Mutations in a minibinder against a Pirin N-terminal domain-containing protein

The target is the Pirin N-terminal domain-containing protein from Pseudomonadota.

Target sequence: MTMQHRPRTHAPRAAIAAVQHGETMTRGTGFEALSFVHRQLDGLMDPLIMVDHFTMTEPTFSPHAHAGISAVSVLFADSTGSFRNRDSLGNDIELAPGDLYWLTTARGAVHDEAPTPGSQTHALQIFVNLPAAQ

Starting minibinder sequence: MSSSKKIKAKATLESKDKSFLKQLAEVLERILSIYYEAKAEDDDKSGYARYYLYIEVEDSEEKKKKVSFFIQILDSALGDEADIDIEFEDE

All structures here are computed models, and every verdict of better or worse comes from predicted interface quality, not from measured binding.

1. The first mutant combines F20M, R30Y and F69L, all on the binder's helices, with the starting binder as template. It comes out level with the template in the prediction, so the template stays as it is. Phe20 lies against the target's Val74 and Phe76, and Met20 keeps only Phe76. Tyr30 still rests on the target's Trp102, as Arg30 does, and adds a hydrogen bond to Ser70. Phe69 touches Leu41, Leu44 and Met45 of the target, while the smaller Leu69 reaches only Leu44. Gains and losses may roughly cancel, but the mutations are not separated.

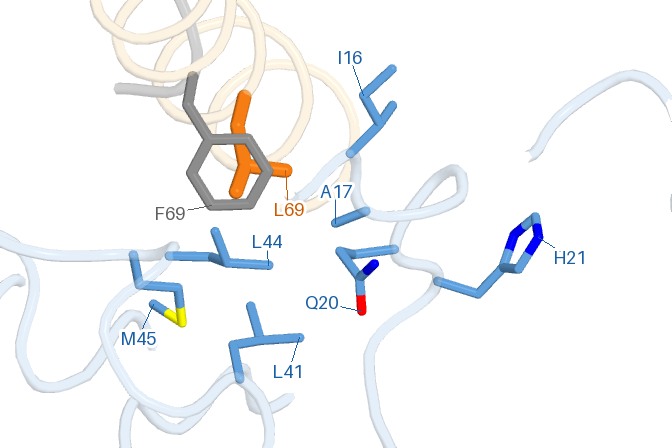
Close-up of F69L, with the old side chain gray, the new one orange and the target's Ile16, Ala17, Gln20, His21, Leu41, Leu44 and Met45 blue. Dashes in these pictures mark polar contacts in a single prediction; a bond that most other predictions lack is treated as absent in the text.

2. The second mutant carries Q72D alone, on helix 2 of the binder. It comes out behind in the prediction, and the template is kept. Neither Gln72 nor Asp72 holds a steady contact with the target, and the one change nearby is that the binder's Phe70 now also touches the target's Pro47. The mutation swaps a neutral side chain for a negatively charged one of smaller size, but the contacts do not explain why that costs anything.

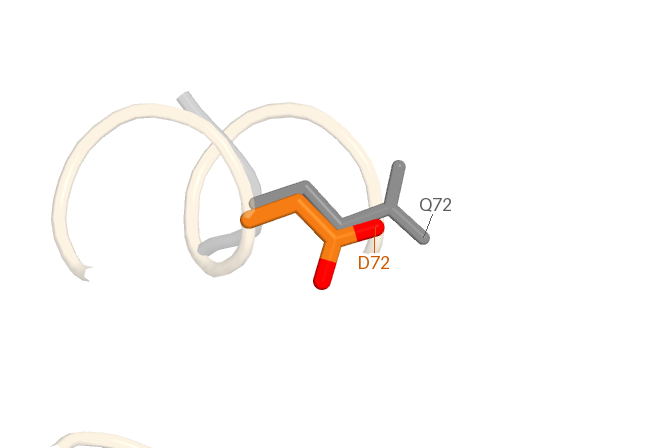
Close-up of Q72D, in which no target residue is close enough to be drawn.

3. K66Y, also on helix 2, is the only mutation in the third mutant. The prediction places it behind the template, which is unchanged. Lys66 forms a salt bridge with the target's Asp46. Tyr66 cannot replace that charge pairing and instead lies against the target's Leu44. The loss of a positive charge beside an acidic residue is the likely reason for the setback.

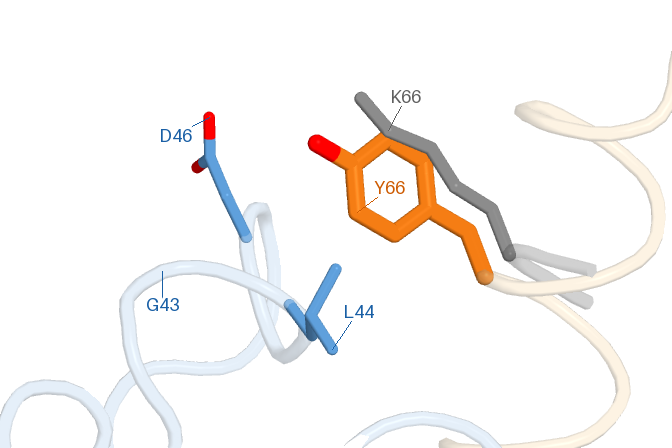
Close-up of K66Y, with the target's Gly43, Leu44 and Asp46.

4. The fourth mutant joins I31F on helix 1 with I73T and L78Q on helix 2. Together they are computed to be unfavorable, and none is carried forward. Phe31 keeps the contacts of Ile31 with the target's Trp102, Ile126 and Val128 and adds Ser70 and Val72. Thr73 gives up Met45 while keeping Phe36 and Leu48. Residue 78 sits only loosely near His53 and Leu124 before the change, and Gln78 adds a loose approach to Phe76. The binder also shifts on the target. Placing more polar side chains at 73 and 78, near hydrophobic target residues, may contribute, but the individual effects cannot be separated.

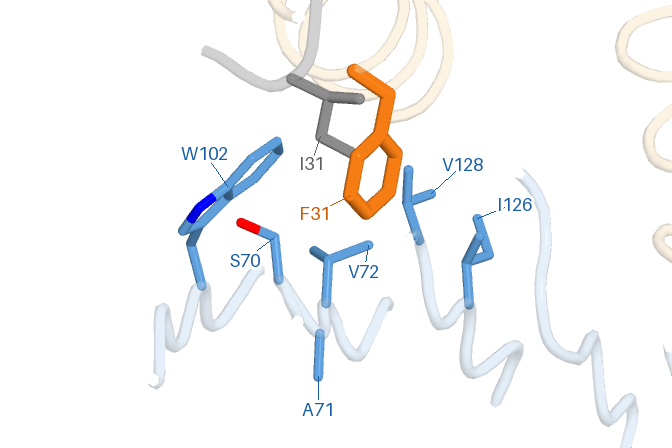
Close-up of I31F, with the target's Ser70, Ala71, Val72, Trp102, Ile126 and Val128.

5. The fifth mutant tests F69N by itself on helix 2. It comes out ahead in the prediction and becomes the new template. Phe69 lies against the target's Leu41, Leu44 and Met45, whereas Asn69 has only loose contact with Ile16 and Leu44. The binder shifts, and its Ile73 no longer touches the target's Leu48. On contacts alone this looks like a loss, so they do not account for the gain. They do suggest that a large aromatic side chain is not required here.

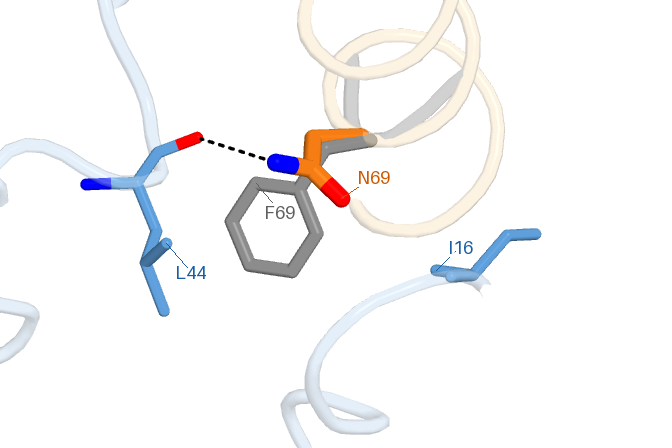
Close-up of F69N, with the old binder laid onto the new pose and the target's Ile16 and Leu44 drawn.

6. Onto the template with Asn69, the sixth mutant places L78I on helix 2, E81M in the following loop and E87Y on strand 4. The set is computed to be unfavorable, and the template stays. Ile78 makes a firmer contact with the target's Leu124 than Leu78 does, and Met81 keeps the contact of Glu81 with Phe76. Glu87, however, has a salt bridge with the target's Arg8, which Tyr87 exchanges for a hydrogen bond to the backbone of the target's Ala11. The binder shifts, its Gln23 bonds to the backbone of Asp99, and its Val27 leaves Trp102. Losing the charge pairing with Arg8 may matter, though the mutations are not tested apart.

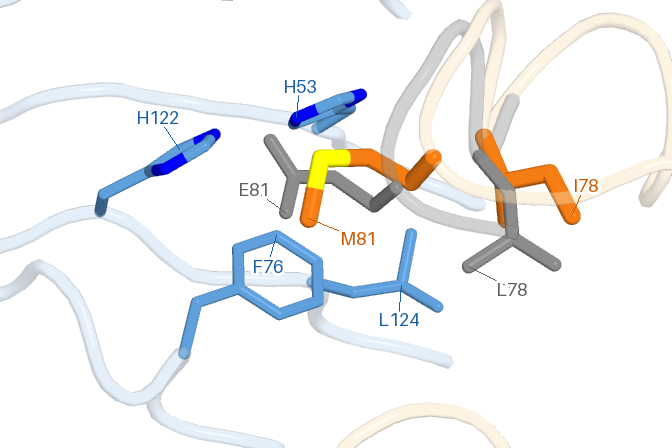
Close-up of E81M and L78I, with the target's His53, Phe76, His122 and Leu124.

7. F20L is the sole mutation of the seventh mutant, at a helix 1 position facing the target's Val74 and Phe76. The prediction shows essentially no change, and Phe20 remains in the template. Leu20 keeps Phe76 but gives up Val74, while the binder's Gln23 gains contact with the target's Leu100. A smaller hydrophobic residue seems to be tolerated here, in keeping with the level result that included F20M.

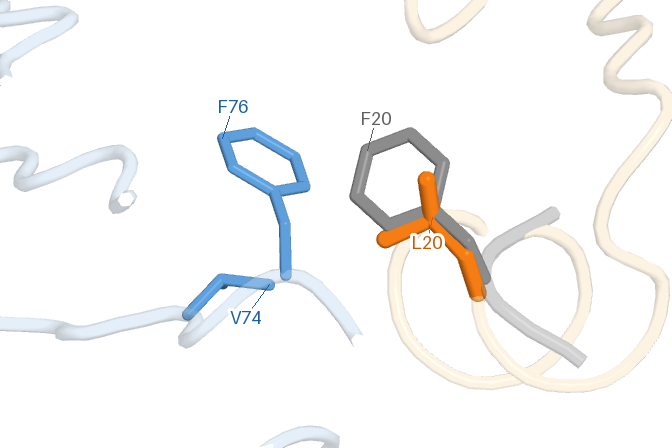
Close-up of F20L, with the target's Val74 and Phe76.

8. The eighth mutant combines Q23E on helix 1 with E61D and A77L on helix 2. It comes out far behind in the prediction, and the template is retained. In the template, the side chain of Gln23 bonds to the backbone of the target's Gly98, Glu61 lies loosely near Ala14, and the binder's Ala77 fits against Phe36 and Val51 while its backbone bonds to His53. The mutant yields no reliable docked arrangement, so no new contacts can be described. Leu77 is much bulkier than Ala77 and may crowd that site, but the blame cannot be assigned to one mutation.

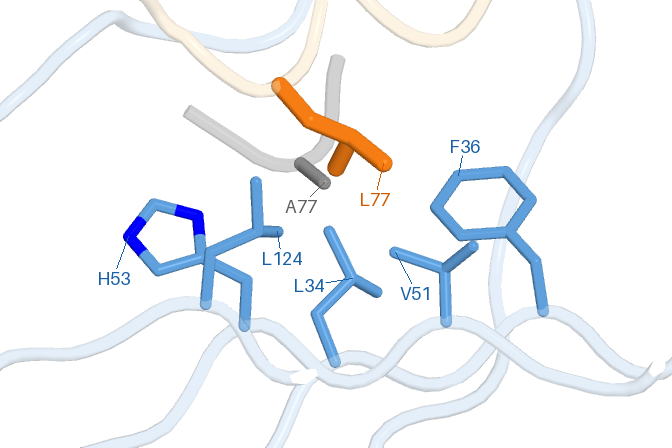
Close-up of A77L, with the target's Leu34, Phe36, Val51, His53 and Leu124.

9. K16L, in a binder loop, and I73V, on helix 2, make up the ninth mutant. The pair is computed to be strongly unfavorable, and the template does not change. Lys16 has only a loose contact with the target's Met3, and Leu16 has no steady one. Val73 keeps the contacts of Ile73 with Gln20, Phe36 and Met45 and even adds Leu48. The binder shifts, and its Val27 loses the target's Trp102. The local contacts at residue 73 do not explain so large a drop.

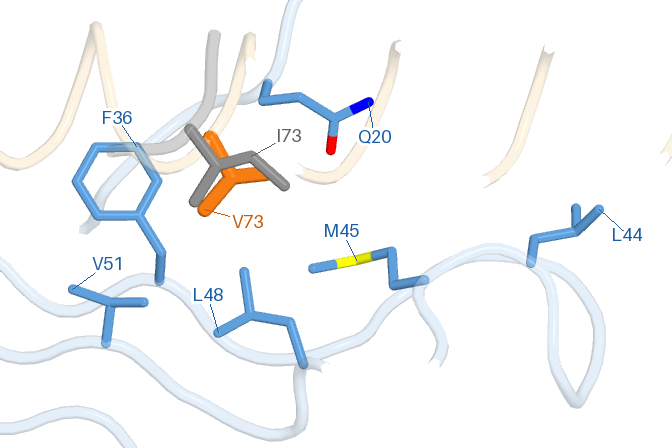
Close-up of I73V, with the target's Gln20, Phe36, Leu44, Met45, Leu48 and Val51.

10. The tenth mutant pairs Q23L on helix 1 with G79E in the loop after helix 2. It comes out ahead in the prediction, and both mutations enter the template. Leu23 trades the hydrogen bond of Gln23 with the backbone of the target's Gly98 for hydrophobic contact with Val74 and Leu100. Gly79 has no steady partner, whereas Glu79 lies against Leu34 and His53 and forms a hydrogen bond with His53. Both new residues plausibly suit their surroundings, but their shares of the gain are unknown.

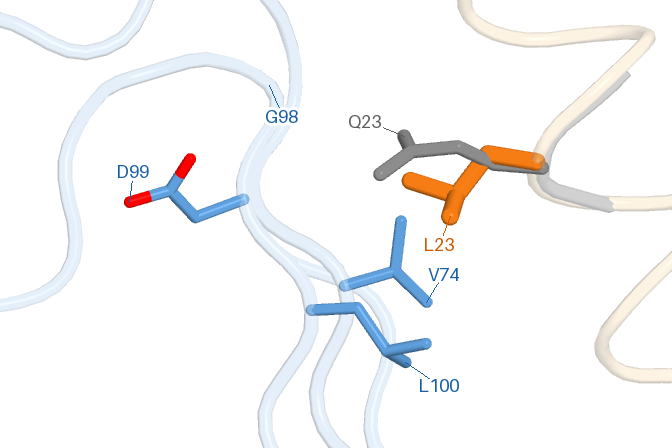
Close-up of Q23L, with the target's Val74, Gly98, Asp99 and Leu100.

11. In the eleventh mutant, Q72D returns, now together with E81Y. The outcome is level with the template, which keeps Gln72 and Glu81. In this template Gln72 touches the target's Val19 and Gln20 and bonds to the backbone of Gln20, and Asp72 loses all of this. Tyr81 keeps Phe76 and adds His53 and His122. The binder's Asp17 and Phe20 also gain contacts, with the target's Ala77 and Leu124 respectively. The aromatic contacts of Tyr81 may offset the losses at residue 72, but the pair does not prove it.

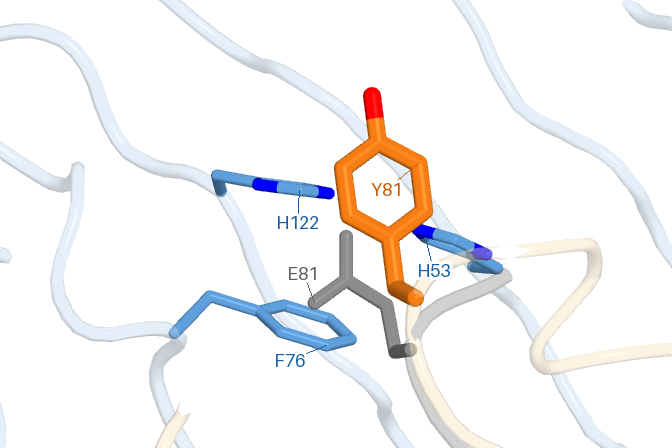
Close-up of E81Y, with the target's His53, Phe76 and His122.

12. The twelfth mutant contains I31L on helix 1 and A77V on helix 2. It falls far behind in the prediction, and neither mutation is kept. Leu31 holds the same target residues as Ile31: Trp102, Ile126 and Val128. Val77 keeps Phe36, Val51 and the backbone hydrogen bond to His53, and adds side-chain contact with His53. Elsewhere, the binder's Gln72 loses its bond to the backbone of Gln20, and Glu79 no longer lies against His53. The larger side chain at 77 may crowd its surroundings, though I31L changes at the same time.

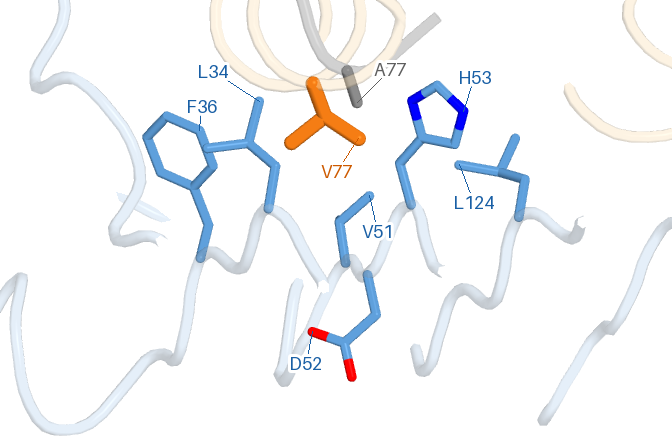
Close-up of A77V, with the target's Leu34, Phe36, Val51, Asp52, His53 and Leu124.

13. L23I alone defines the thirteenth mutant. It is computed to be neutral, and Leu23 stays in the template. Ile23 keeps contact with the target's Val74 but loses Leu100. The two side chains are equally hydrophobic in character and similar in size, which may be why the exchange has little effect.

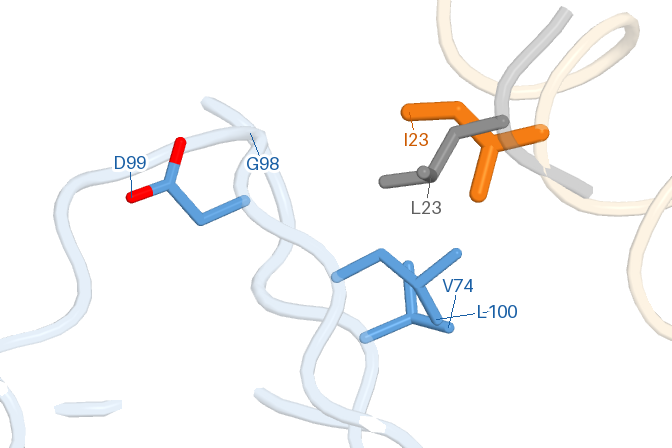
Close-up of L23I, with the target's Val74, Gly98, Asp99 and Leu100.

14. The fourteenth mutant brings together S19L on helix 1, F70M on helix 2 and D83T on strand 4. The combination is computed to be favorable, and all of it passes into the template. Ser19 has no steady partner, while Leu19 lies against the target's Pro97. Met70 keeps the contact of Phe70 with Leu48 and adds Pro47. Residue 83 has no steady contact before or after. The side chain of the binder's Asp17 now bonds to the backbone of the target's Ala77, and Phe20 gains Leu124, while Leu23 loses Leu100 and Gln72 loses Gln20. Added hydrophobic contact at 19 and 70 may help, but no single mutation can be credited.

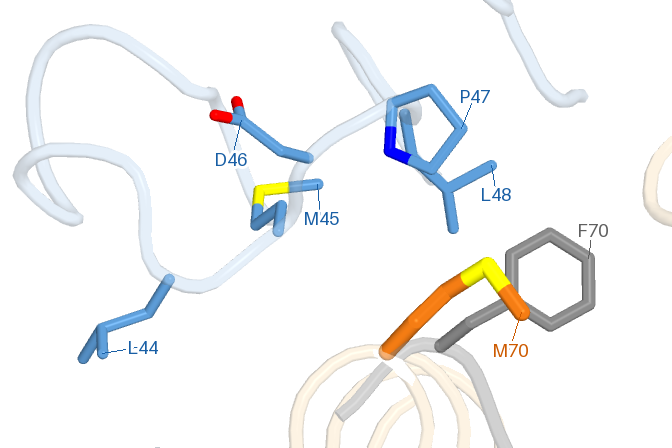
Close-up of F70M, with the target's Leu44, Met45, Asp46, Pro47 and Leu48.

15. D17L in a binder loop, R30L on helix 1 and I73M on helix 2 form the fifteenth mutant. It comes out far behind in the prediction, leaving the template intact. In the template, Asp17 bonds to the backbone of the target's Ala77 and lies against that residue, Arg30 rests on Trp102, and Ile73 touches Gln20, Phe36 and Met45. The model gives no trustworthy placement for the mutant, so its contacts cannot be compared. Leu17 cannot form the side-chain hydrogen bond of Asp17, which may be part of the problem.

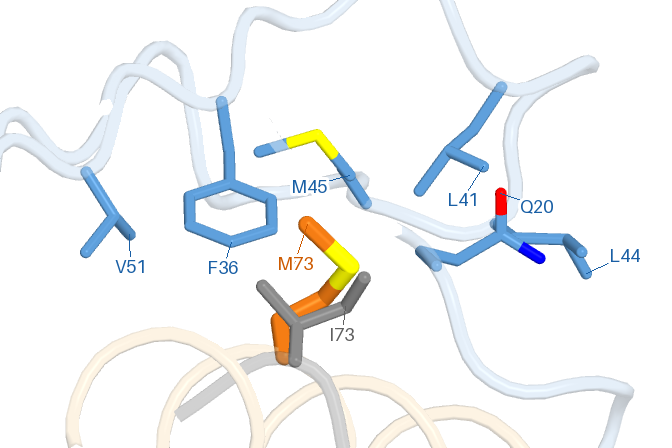
Close-up of I73M, with the target's Gln20, Phe36, Leu41, Leu44, Met45 and Val51.

16. The sixteenth mutant joins Y35I on helix 1 with E81L and E91D, both in loops. The prediction is strongly unfavorable, and the template remains. Tyr35 touches the target's Pro47 and Pro131, and its side chain bonds to the backbone of Asn129. Ile35 keeps only Pro47. Leu81 holds Phe76 and exchanges His122 for His53, while residue 91 has no steady contact in either form. The binder's Asp17 also loses the target's Ala77. Losing the polar group of Tyr35 is a plausible cause, although E81L is not ruled out.

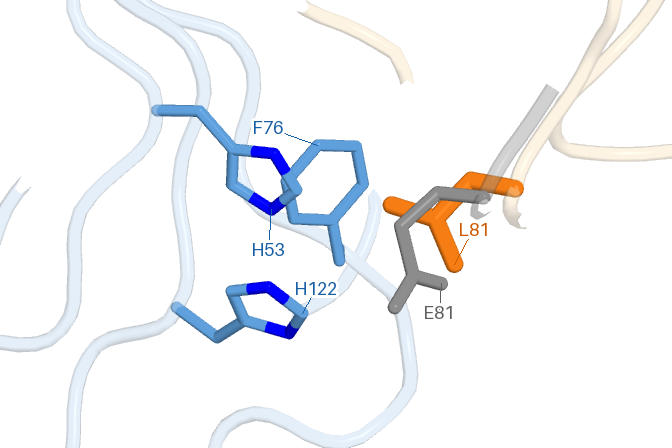
Close-up of E81L, with the target's His53, Phe76 and His122.

17. V27W on helix 1, S68Y on helix 2 and E91L at the end of the chain are introduced together in the seventeenth mutant. They come out behind in the prediction, and none is adopted. Trp27 keeps the target's Val72 and Trp102, gives up Leu100 and gains Ile126 and Val128. Tyr68 finds Ala17, where Ser68 has no steady partner, and residue 91 remains without one. The binder shifts, regaining the salt bridge between its Lys66 and the target's Asp46 but losing the contacts of Asp17 with Ala77 and of Phe20 with Leu124. The much larger Trp27 may force part of this shift.

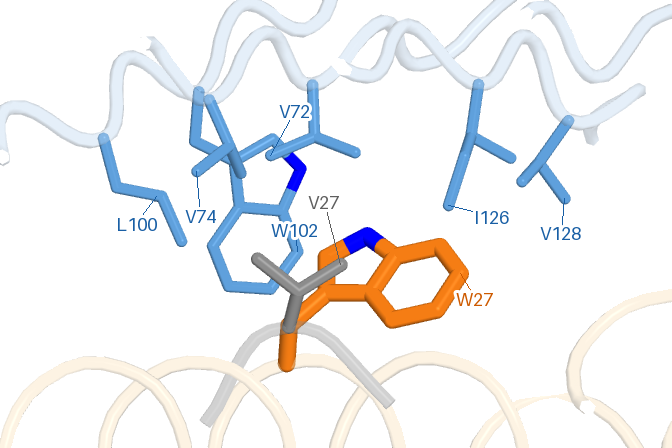
Close-up of V27W, with the target's Val72, Val74, Leu100, Trp102, Ile126 and Val128.

18. The eighteenth mutant has one mutation, L78F on helix 2. It comes out level in the prediction, and Leu78 is kept. Phe78 makes a firmer contact with the target's Leu124 than Leu78 does. In exchange, the binder's Phe20 loses Leu124, and Asp17 no longer lies against the target's Ala77. This local gain may simply be balanced by the losses around it.

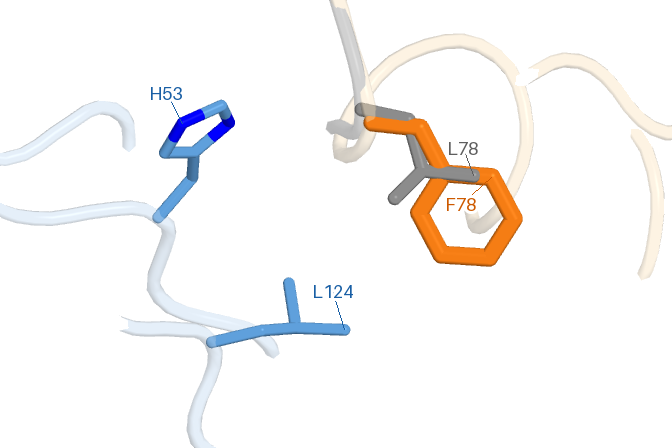
Close-up of L78F, with the target's His53 and Leu124.

The best design overall is therefore the template set by the fourteenth mutant, which carries S19L, Q23L, F69N, F70M, G79E and D83T. It is predicted to be far better than the starting binder.

Final binder sequence: MSSSKKIKAKATLESKDKLFLKLLAEVLERILSIYYEAKAEDDDKSGYARYYLYIEVEDSEEKKKKVSNMIQILDSALEDEATIDIEFEDE

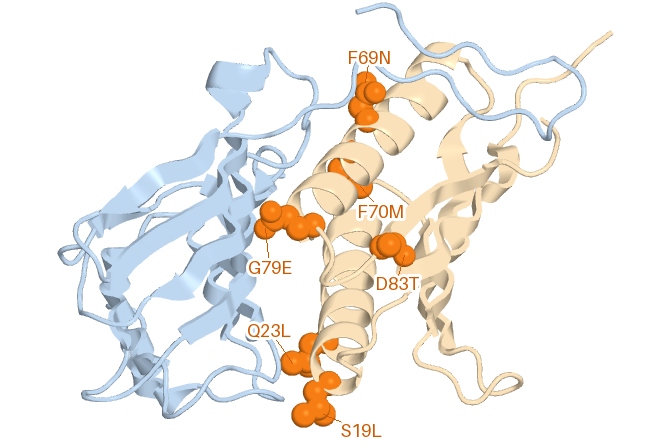
The whole final complex, with the target pale blue, the binder pale orange and the side chains that differ from the start shown as orange spheres.

Taken together, the predictions favor a binder whose helix 1 presents a hydrophobic face to this target. Val27 and Ile31 cover Val72, Leu100, Trp102, Ile126 and Val128, and every replacement tried at either position comes out behind, though always alongside other mutations. Residues 20 and 23 need hydrophobic side chains but tolerate some variation in shape. Tyr35 appears worth keeping for its combined contact with the prolines and the backbone of Asn129.

On helix 2, a positive charge at 66 suits Asp46, as the single mutation K66Y supports. Ile73 and a small Ala77 are the safest choices near Phe36, since all their replacements sit in unfavorable combinations. Asn69 is favored on its own, and Gln72 is preferable to Asp72 in the one direct test. Met70 near Pro47 and Leu48, Leu19 near Pro97 and Glu79 beside His53 belong to favorable combinations, so their individual value is still uncertain. Residue 81 is unresolved, and Leu78 can become Phe without a clear change.

What the predictions advise against is removing charged or hydrogen-bonding groups that already have partners, and adding bulk where the binder already fits closely. More contact at one residue is not a dependable sign of a better design: F69N comes out ahead with less of it, and V27W is part of a mutant that falls behind despite new contacts.